# Side-chain replacements in a minibinder against a TetR-type protein

The target was an HTH tetR-type domain-containing protein, and the sequence used may represent a single domain of it.

Target sequence: MLDACAELVDEVGYEGLTTTLLAERAEVAIGSVYQFFPDKRAIVQALTLRTMEAYLQRLDERFASADLTHWWDGVDAAIDEYISMHRTVPGFRTLHFGDVVDLHLLDEQRDNNGVIADQLARVLAERFGLSDVPDLRYHLEIAVEAADALIKLAFRRKPEGDERVLAEAKALIREYLHRQVDARTGAAQQ

The site was largely helical. One part ran from target Phe36 to Asp60 and mixed hydrophobic residues, including Ala46, Leu49, Met52 and Leu56, with polar ones such as Glu53. The other, around target Asp111 to Arg122, was mostly polar or charged, apart from Val115.

The starting design was a helical minibinder of 64 residues.

Starting sequence: SINLDMEKIDLKNLSYLQAYVVYEYFKKRGKGDEVMKKLTPNQQQFVKQAERNAPKGFAELYLQ

Predicted structure:
């Protein structure tokens, strides 16, 4: 059912999505759809939850890698995996660029960005020794919101992502976080 | 139907969705807090977000 949701979202967008279309695509009775998804908001919420899990699982794998030796490598990896989600995960890019005005879906997007910031803060503190950086979680929240906006811009300009915009996004976020880490600790990691 | 035994589940090694599904299963049986305390901090954050945002019945769909 959720695979059909992702395909259908890419085909008709959020505004065109209906539980009837989902029932037809998934080849199930509409009552079966309503059991889990009373409306299209529920469909999008379920799909967003699945894509969020996929992203967080990928982050865990990247953060466990011995190849990440500097805290910035962890931030780069998080950005790279988020870009990869836009390129490879059905429904993901479409849901991020539509004119979504549903307050519950906007709240869910904010909640997800908060979870990402929490996990980044934990890995930077625990693995890369930044537990003494004041307001680290706050600065990472700002960075996640900024990166999200710039990555959306990149994919709005080109379907594969405008590489110049993506490079500028990394540069901007690197300068912001590096400045906060150096200024806050007095013994900042390099 | 599925009958889970919390003492036999390696809770800290569950995927994020598995952790949410197991949490919902035991919450319905009055043991939600017990599961939550045994999850990793990363799992806890996902489960709390999922509890706010997942559609009703999502955990049951996942168990089928």
């Amino acid at each position: 059912m959720l695979d059909a949701c992702a395909e259908l979202v890419d085909e008709v967008g959020y505004e065109g999505l209906t539980t009837t279309l989902l029932a037809e695509r998934a080849e199930v009775a509409i009552g079966s759809v309503y059991q889990f998804f009373p409306d299209k908001r529920a469909i999008v919420q379920a799909l967003t939850l699945r894509t969020m899990e996929a992203y967080l699982q990928r982050l865990d794998e990247r953060f466990a890698s011995a190849d990440l030796t500097h805290w910035w490598d962890g931030v780069d990896a998080a950005i790279d995996e988020y870009i990869s989600m836009h390129r490879t995960v059905p429904g993901f890019r479409t849901l991020h660029f539509g004119d979504v005005v549903d307050l519950h879906l906007l709240d869910e997007q904010r909640d997800n960005n908060g979870v990402i910031a929490d996990q980044l803060a934990r890995v930077l503190a625990e693995r890369f020794g930044l537990s003494d950086v004041p307001d680290l979680r706050y600065h990472l929240e700002i960075a996640v919101e900024a990166a999200d906006a710039l990555i959306k811009l990149a994919f709005r300009r080109k379907p594969e992502g405008d590489e110049r915009v993506l490079a500028e996004a990394k540069a901007l976020i690197r300068e912001y976080l590096h400045r906060q880490v150096d200024a806050r600790t007095g013994a900042a990691q390099q | 139907s599925i009958n889970l035994d919390m003492e036999k589940i390696d809770l800290k090694n569950l995927s994020y969705l598995q952790a949410y599904v197991v949490y919902e299963y035991f919450k319905k049986r009055g043991k939600g807090d017990e599961v939550m305390k045994k999850l990793t901090p990363n799992q806890q954050q996902f489960v709390k977000q999922a509890e706010r945002n997942a559609p009703k019945g999502f955990a049951e769909l996942y168990l089928q």

All structures, and all judgments of whether a change helped or hurt binding, were computed rather than measured. Each variant was built from and compared with the incumbent, the best design up to that point.

## 1. p.Phe58Ala

The predicted effect of p.Phe58Ala on affinity was detrimental. Binder Phe58, in helix 4, had rested against target Ala46 and Leu49, and the variant could not be placed reliably on the target. Alanine keeps only a methyl group in place of the aromatic side chain, so it probably left this hydrophobic patch uncovered. The starting design remained the incumbent.

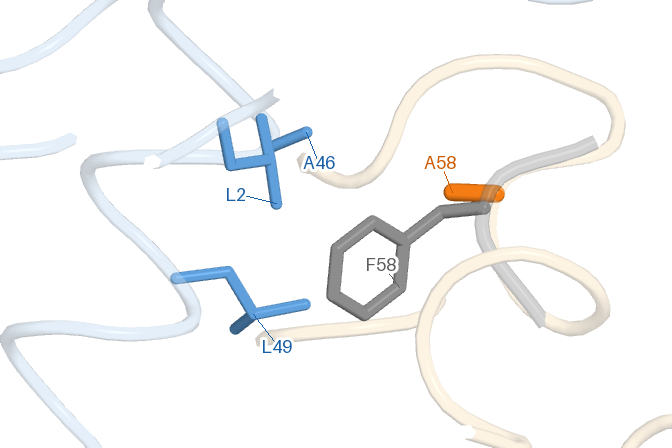
The p.Phe58Ala replacement near target Ala46 and Leu49, with the old side chain in gray, the new one in orange and target residues in blue. Each close-up shows one of several predicted models, with close polar atoms joined by dashes; the discussion ignores those that don't recur across predictions.

## 2. p.Asn42Arg and p.Gln64Arg

The pair p.Asn42Arg and p.Gln64Arg was evaluated for its effect on binding, and the computed call was strongly unfavorable. Binder Asn42, in helix 3, had touched target Gln119 and hydrogen-bonded to target Arg122, while the binder's terminal Gln64 only grazed target Phe36. No dependable binding arrangement emerged for the variant. An arginine at position 42 would bring positive charge close to target Arg122, a plausible source of repulsion, though the two replacements were not separated. Neither was kept.

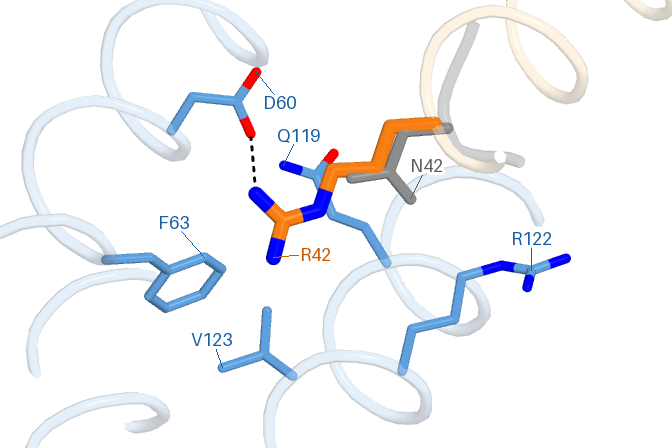
The p.Asn42Arg replacement, shown with target Asp60, Gln119 and Arg122.

## 3. p.Arg52Ala

With p.Arg52Ala, the modelled complex seemed far more loosely bound. Binder Arg52, in helix 3, had formed a salt bridge with target Asp111. Alanine has neither the charge nor the reach to do this, and the variant's position on the target became uncertain. The charge pair may have helped hold that end of the helix in place. Arginine was retained.

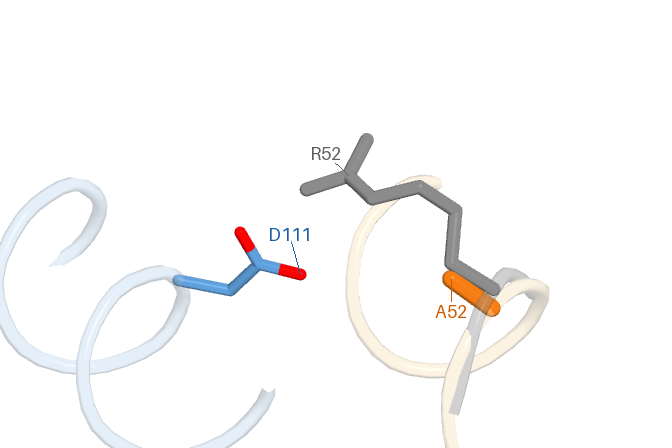
The p.Arg52Ala replacement opposite target Asp111, with the variant superposed on the incumbent's pose.

## 4. p.Pro55Phe and p.Leu61His

The predicted binding call for p.Pro55Phe with p.Leu61His was a large loss. Binder Pro55, in the loop before helix 4, had nestled among target Phe37, Ala42, Gln45 and Ala46. Binder Leu61, in helix 4, had leaned on target Phe36. The variant yielded no trustworthy model of the complex.

Phenylalanine is much bulkier than proline and lacks its backbone constraint, while histidine is more polar than leucine. Either could have spoiled the fit, and both were discarded.

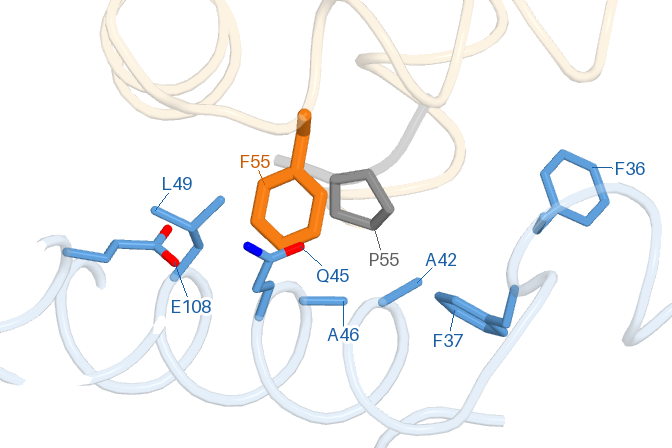
The p.Pro55Phe replacement, shown with target Phe37, Ala42, Gln45 and Ala46.

## 5. p.Gln18His and p.Phe46Ile

Together, p.Gln18His and p.Phe46Ile in the binder were predicted to weaken binding greatly. Binder Gln18, in helix 1, had made only marginal contact with target Glu53. Binder Phe46, in helix 3, had been much more involved, lying against target Leu49, Met52, Glu53 and Leu56.

The variant's placement was unresolved. Isoleucine is hydrophobic but shorter and branched near the backbone, so it may have failed to fill the ring's space. A contribution from the histidine could not be excluded, and the incumbent stood.

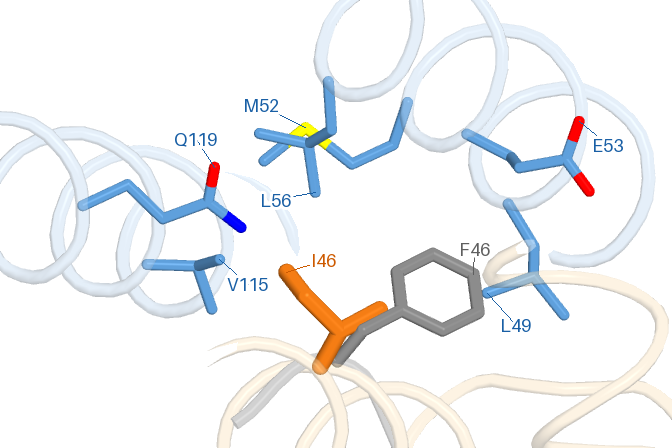
The p.Phe46Ile replacement near target Leu49, Met52, Glu53 and Leu56, with the variant superposed on the incumbent's pose.

## 6. p.Phe46Tyr

The binder was changed by p.Phe46Tyr, and severe impairment of binding was predicted. The ring that had contacted target Leu49, Met52, Glu53 and Leu56 gained only a hydroxyl, yet no credible docked structure was obtained. That group may have been crowded, or buried without a hydrogen-bond partner. Along with the isoleucine variant, this suggested a snug, mostly nonpolar recess suited to phenylalanine, which stayed.

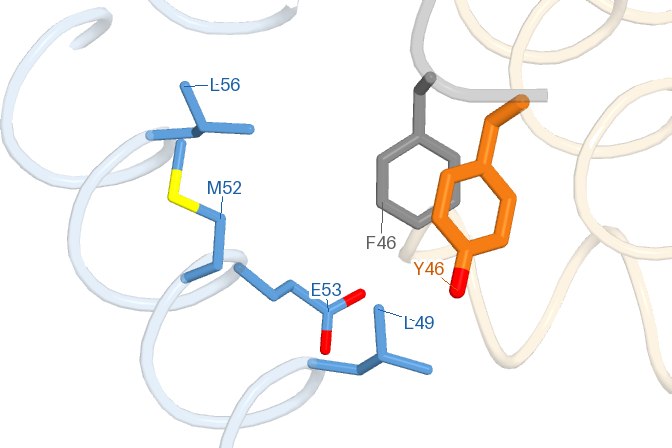
The p.Phe46Tyr replacement among target Leu49, Met52, Glu53 and Leu56.

## 7. p.Asn53Ile

The expected effect of p.Asn53Ile on affinity was beneficial. Binder Asn53, in helix 3, had touched target Glu108 and hydrogen-bonded to target Asp111. Isoleucine gave up that bond, kept the Glu108 contact and reached target Leu49.

Elsewhere, binder Gln49 gained contact with target Met52. Binder Leu17 lost both its contact with target Leu49 and its backbone hydrogen bond to target Glu53, and binder Pro55 parted from target Phe37. The added hydrophobic burial apparently outweighed these losses, perhaps because an exposed hydrogen bond competes with water and offers little net benefit. This variant became the incumbent.

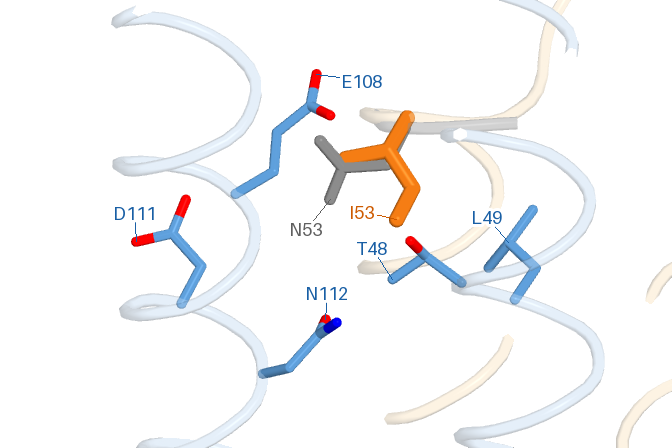
The p.Asn53Ile replacement, shown with target Leu49, Glu108 and Asp111.

## 8. p.Tyr16Phe and p.Gln45Trp

When p.Tyr16Phe and p.Gln45Trp were evaluated together, the computed call on binding was heavily unfavorable. Binder Tyr16, in helix 1, had lain along target Glu53, Leu56 and Asp60, hydrogen-bonding to Asp60. Binder Gln45, in helix 3, had formed hydrogen bonds with target Asp118 and Arg122.

How the variant would sit on the target was unclear. Phenylalanine lacks the tyrosine hydroxyl, and tryptophan cannot reproduce glutamine's combination of donor and acceptor. Lost polar pairing at either position, or the bulk of tryptophan, could have been responsible. Neither replacement was carried forward.

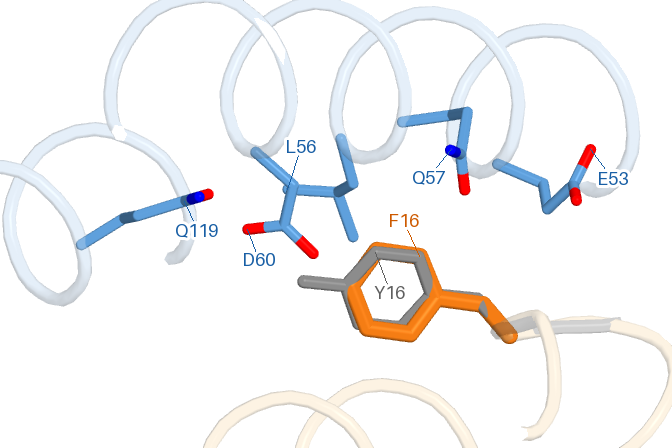
The p.Tyr16Phe replacement near target Glu53, Leu56 and Asp60.

## 9. p.Ala50Phe and p.Ile53Leu

With p.Ala50Phe and p.Ile53Leu, the predicted complex appeared much less tightly bound. Both binder positions lay in helix 3 and had touched target Leu49, with Ile53 also meeting target Glu108. The variant gave no reliable bound geometry. A phenyl ring may have been too large for the alanine's space, or leucine's different branching may have fitted poorly. The incumbent kept Ala50 and Ile53.

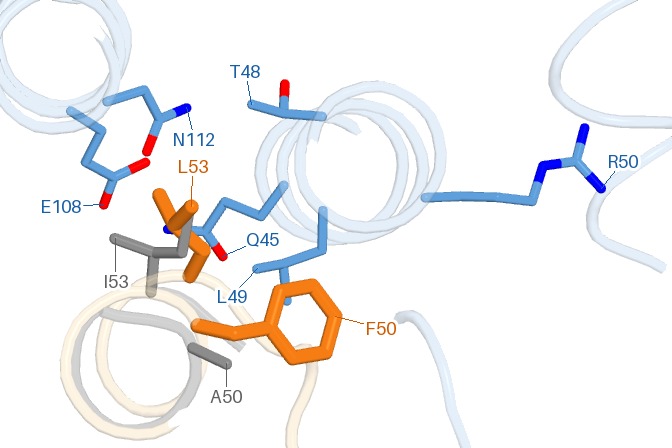
The p.Ala50Phe and p.Ile53Leu replacements near target Thr48, Leu49 and Glu108, with the variant superposed on the incumbent's pose.

## 10. p.Leu17Ile and p.Gln49Trp

For p.Leu17Ile with p.Gln49Trp, the computed binding call was a large gain. Binder Gln49, in helix 3, had contacted target Met52, Asp111 and Val115 and hydrogen-bonded to target Asn112. Tryptophan preserved these interactions and extended the packing to target Thr48, Leu49 and Asn112. Its broad indole ring can cover nonpolar surface while still donating a hydrogen bond, which plausibly suited this mixed patch.

In helix 1, binder Leu17 had touched only target Glu53. Isoleucine also reached target Leu49 and restored the backbone hydrogen bond to Glu53. Binder Ser15 and the backbone of binder Tyr16 gained hydrogen bonds to that same glutamate. Binder Ile53 picked up target Thr48, while binder Ala50 drew away from target Leu49. Credit could not be divided between the replacements, and both entered the new incumbent.

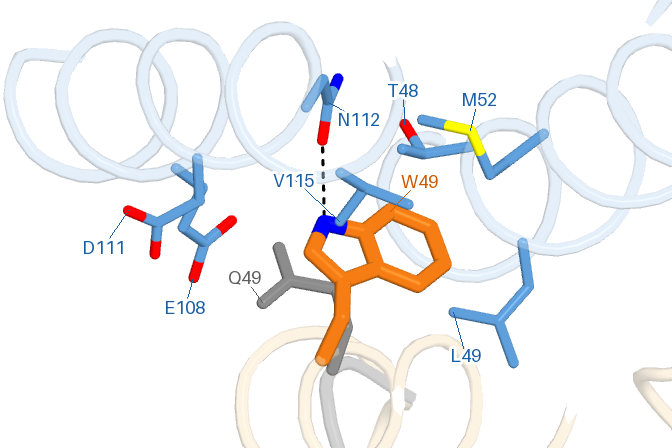
The p.Gln49Trp replacement, shown with target Thr48, Leu49, Met52, Asn112 and Val115.

## 11. p.Tyr16Val

In the binder, p.Tyr16Val was predicted to weaken binding sharply. Binder Tyr16 had stretched across target Glu53, Leu56, Gln57 and Asp60, with a hydrogen bond to Asp60 and another from its backbone to Glu53. Valine retained only a packing contact with Glu53. It was evidently too short to span this part of the target helix and had no polar tip for the aspartate. Tyrosine remained in place.

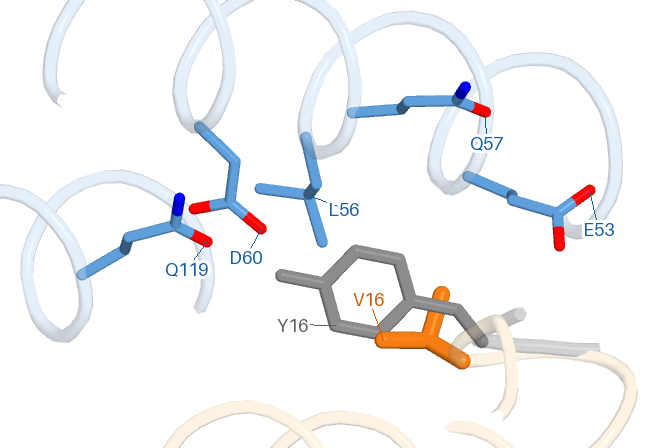
The p.Tyr16Val replacement beside target Glu53, Leu56, Gln57 and Asp60.

## 12. p.Ile17Val

The binder was altered by p.Ile17Val, and enhanced binding was the prediction. Like isoleucine, binder Val17 sat against target Leu49 and Glu53 and made the backbone hydrogen bond to Glu53. Elsewhere, binder Ile53 lost its contact with target Glu108. These contacts did not explain the improvement, although they showed that a smaller branched side chain could serve the same role. The variant took over as incumbent.

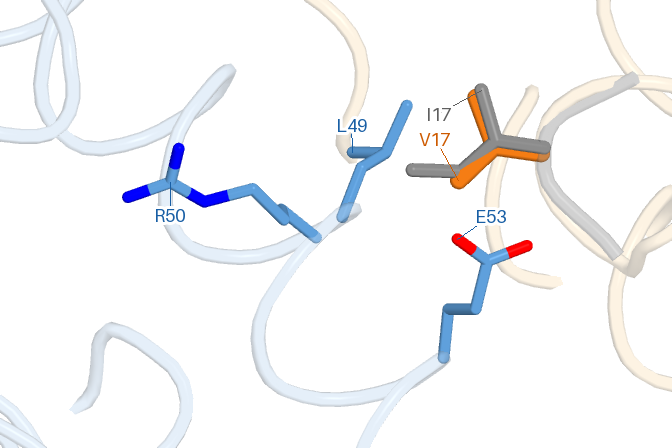
The p.Ile17Val replacement near target Leu49, Arg50 and Glu53.

## 13. p.Ala54Pro and p.Phe58Leu

The modelled effect of p.Ala54Pro plus p.Phe58Leu on affinity was highly detrimental. Binder Ala54, in the loop after helix 3, had contacted target Leu49, whereas proline merely brushed target Glu53. Binder Leu58 kept the contact with target Leu49 but lost the one phenylalanine had made with target Ala46.

The binder also shifted, its Ile53 leaving target Thr48 and its Pro55 leaving target Ala42 and Gln45. Proline may have reshaped the loop, and a smaller residue at position 58 may again have covered too little surface. Both replacements were dropped.

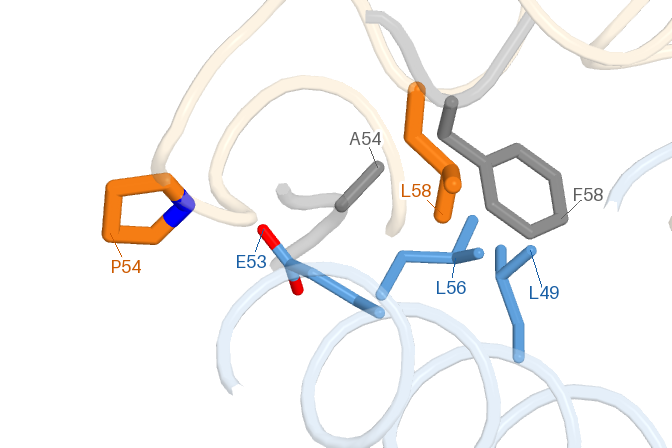
The p.Ala54Pro and p.Phe58Leu replacements near target Leu49, Glu53 and Leu56, with the incumbent superposed on the variant's pose.

## 14. p.Gln45Ala and p.Ala50Val

The combination of p.Gln45Ala and p.Ala50Val was assessed for binding, and the predicted call was very unfavorable. Binder Gln45 had contacted target Val115 and Asp118, hydrogen-bonding to the latter, while binder Ala50 lay just within reach of target Leu49. The variant could not be positioned with any certainty.

Alanine at position 45 removed the amide, and valine at position 50 added bulk and a weaker helix former. This agreed with the earlier variants at both positions, but neither position was ever changed alone. The incumbent was unchanged.

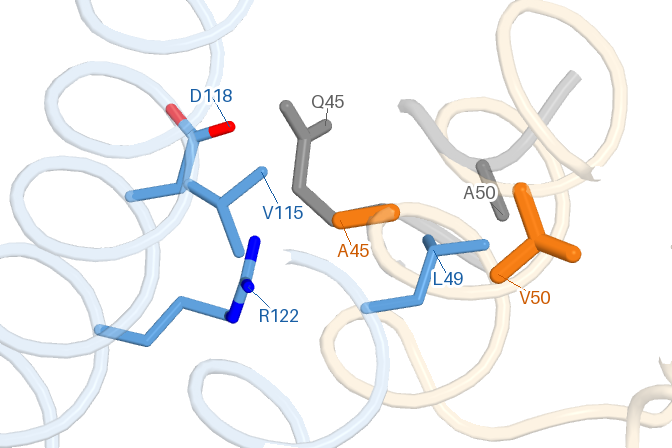
The p.Gln45Ala and p.Ala50Val replacements, shown with target Leu49, Val115, Asp118 and Arg122.

## 15. p.Trp49Tyr

With p.Trp49Tyr, the computed complex looked far more loosely bound. Binder Trp49 had lain against target Thr48, Leu49, Met52, Asn112 and Val115, with a hydrogen bond to Asn112. The variant adopted a different pose altogether, in which Tyr49 met target Phe37 and Ala46. Tyrosine's smaller ring and differently placed donor probably matched the original patch poorly, so an aromatic ring alone did not seem sufficient. Tryptophan was kept.

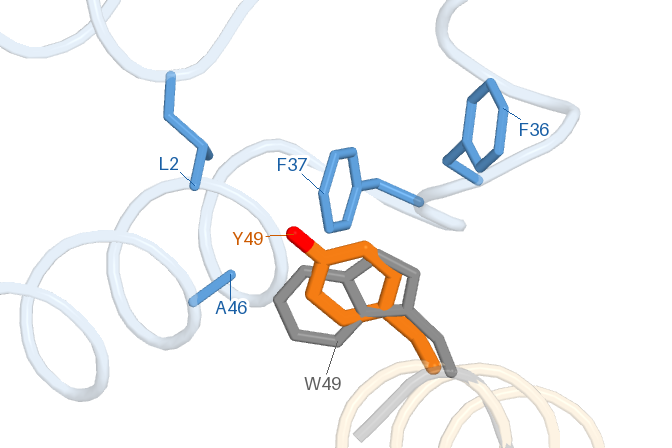
The p.Trp49Tyr replacement with target Phe36, Phe37 and Ala46, showing the incumbent superposed on the variant's pose.

## The final design

The best design overall was variant 12, which differed from the start by p.Leu17Val, p.Gln49Trp and p.Asn53Ile. It was predicted to bind far better than the starting design, and its interface was modelled with confidence.

Final sequence: SINLDMEKIDLKNLSYVQAYVVYEYFKKRGKGDEVMKKLTPNQQQFVKWAERIAPKGFAELYLQ

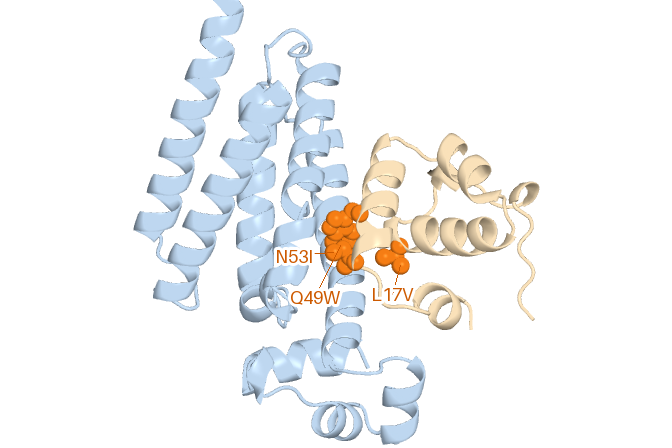
The whole final complex, with the target in pale blue, the binder in pale orange and the side chains that differ from the start as orange spheres.

## What the predictions favored against this target

The predictions favored close hydrophobic coverage around target Leu49, which binder Val17, Tyr20, Trp49, Ile53, Ala54 and Phe58 all contacted. Binder position 49 did best with tryptophan, bridging that surface and target Asn112. Position 46 favored phenylalanine against target Met52 and Leu56, and position 58 favored it over target Ala46. Branched aliphatic side chains suited positions 17 and 53. Binder Pro55 and Leu61 extended the interface toward target Ala42 and Phe36, although they were only tested together.

Around this core, the models favored matched polar partners. Binder Tyr16 bonded to target Asp60 and Gln119, and binder Ser15 and the backbone at positions 16 and 17 engaged target Glu53. Binder Asn42 and Gln45 paired with target Arg122 and Asp118, respectively. Binder Arg52 was also worth retaining, though its salt bridge to target Asp111 was not among the final contacts.

The predictions argued most directly against shrinking binder Tyr16, Trp49, Arg52 or Phe58, and against adding a hydroxyl to Phe46. With less certainty, because the evidence came from paired replacements, they also disfavored extra bulk at binder positions 50 and 55, proline at 54, positive charge at 42 and loss of the amide at 45.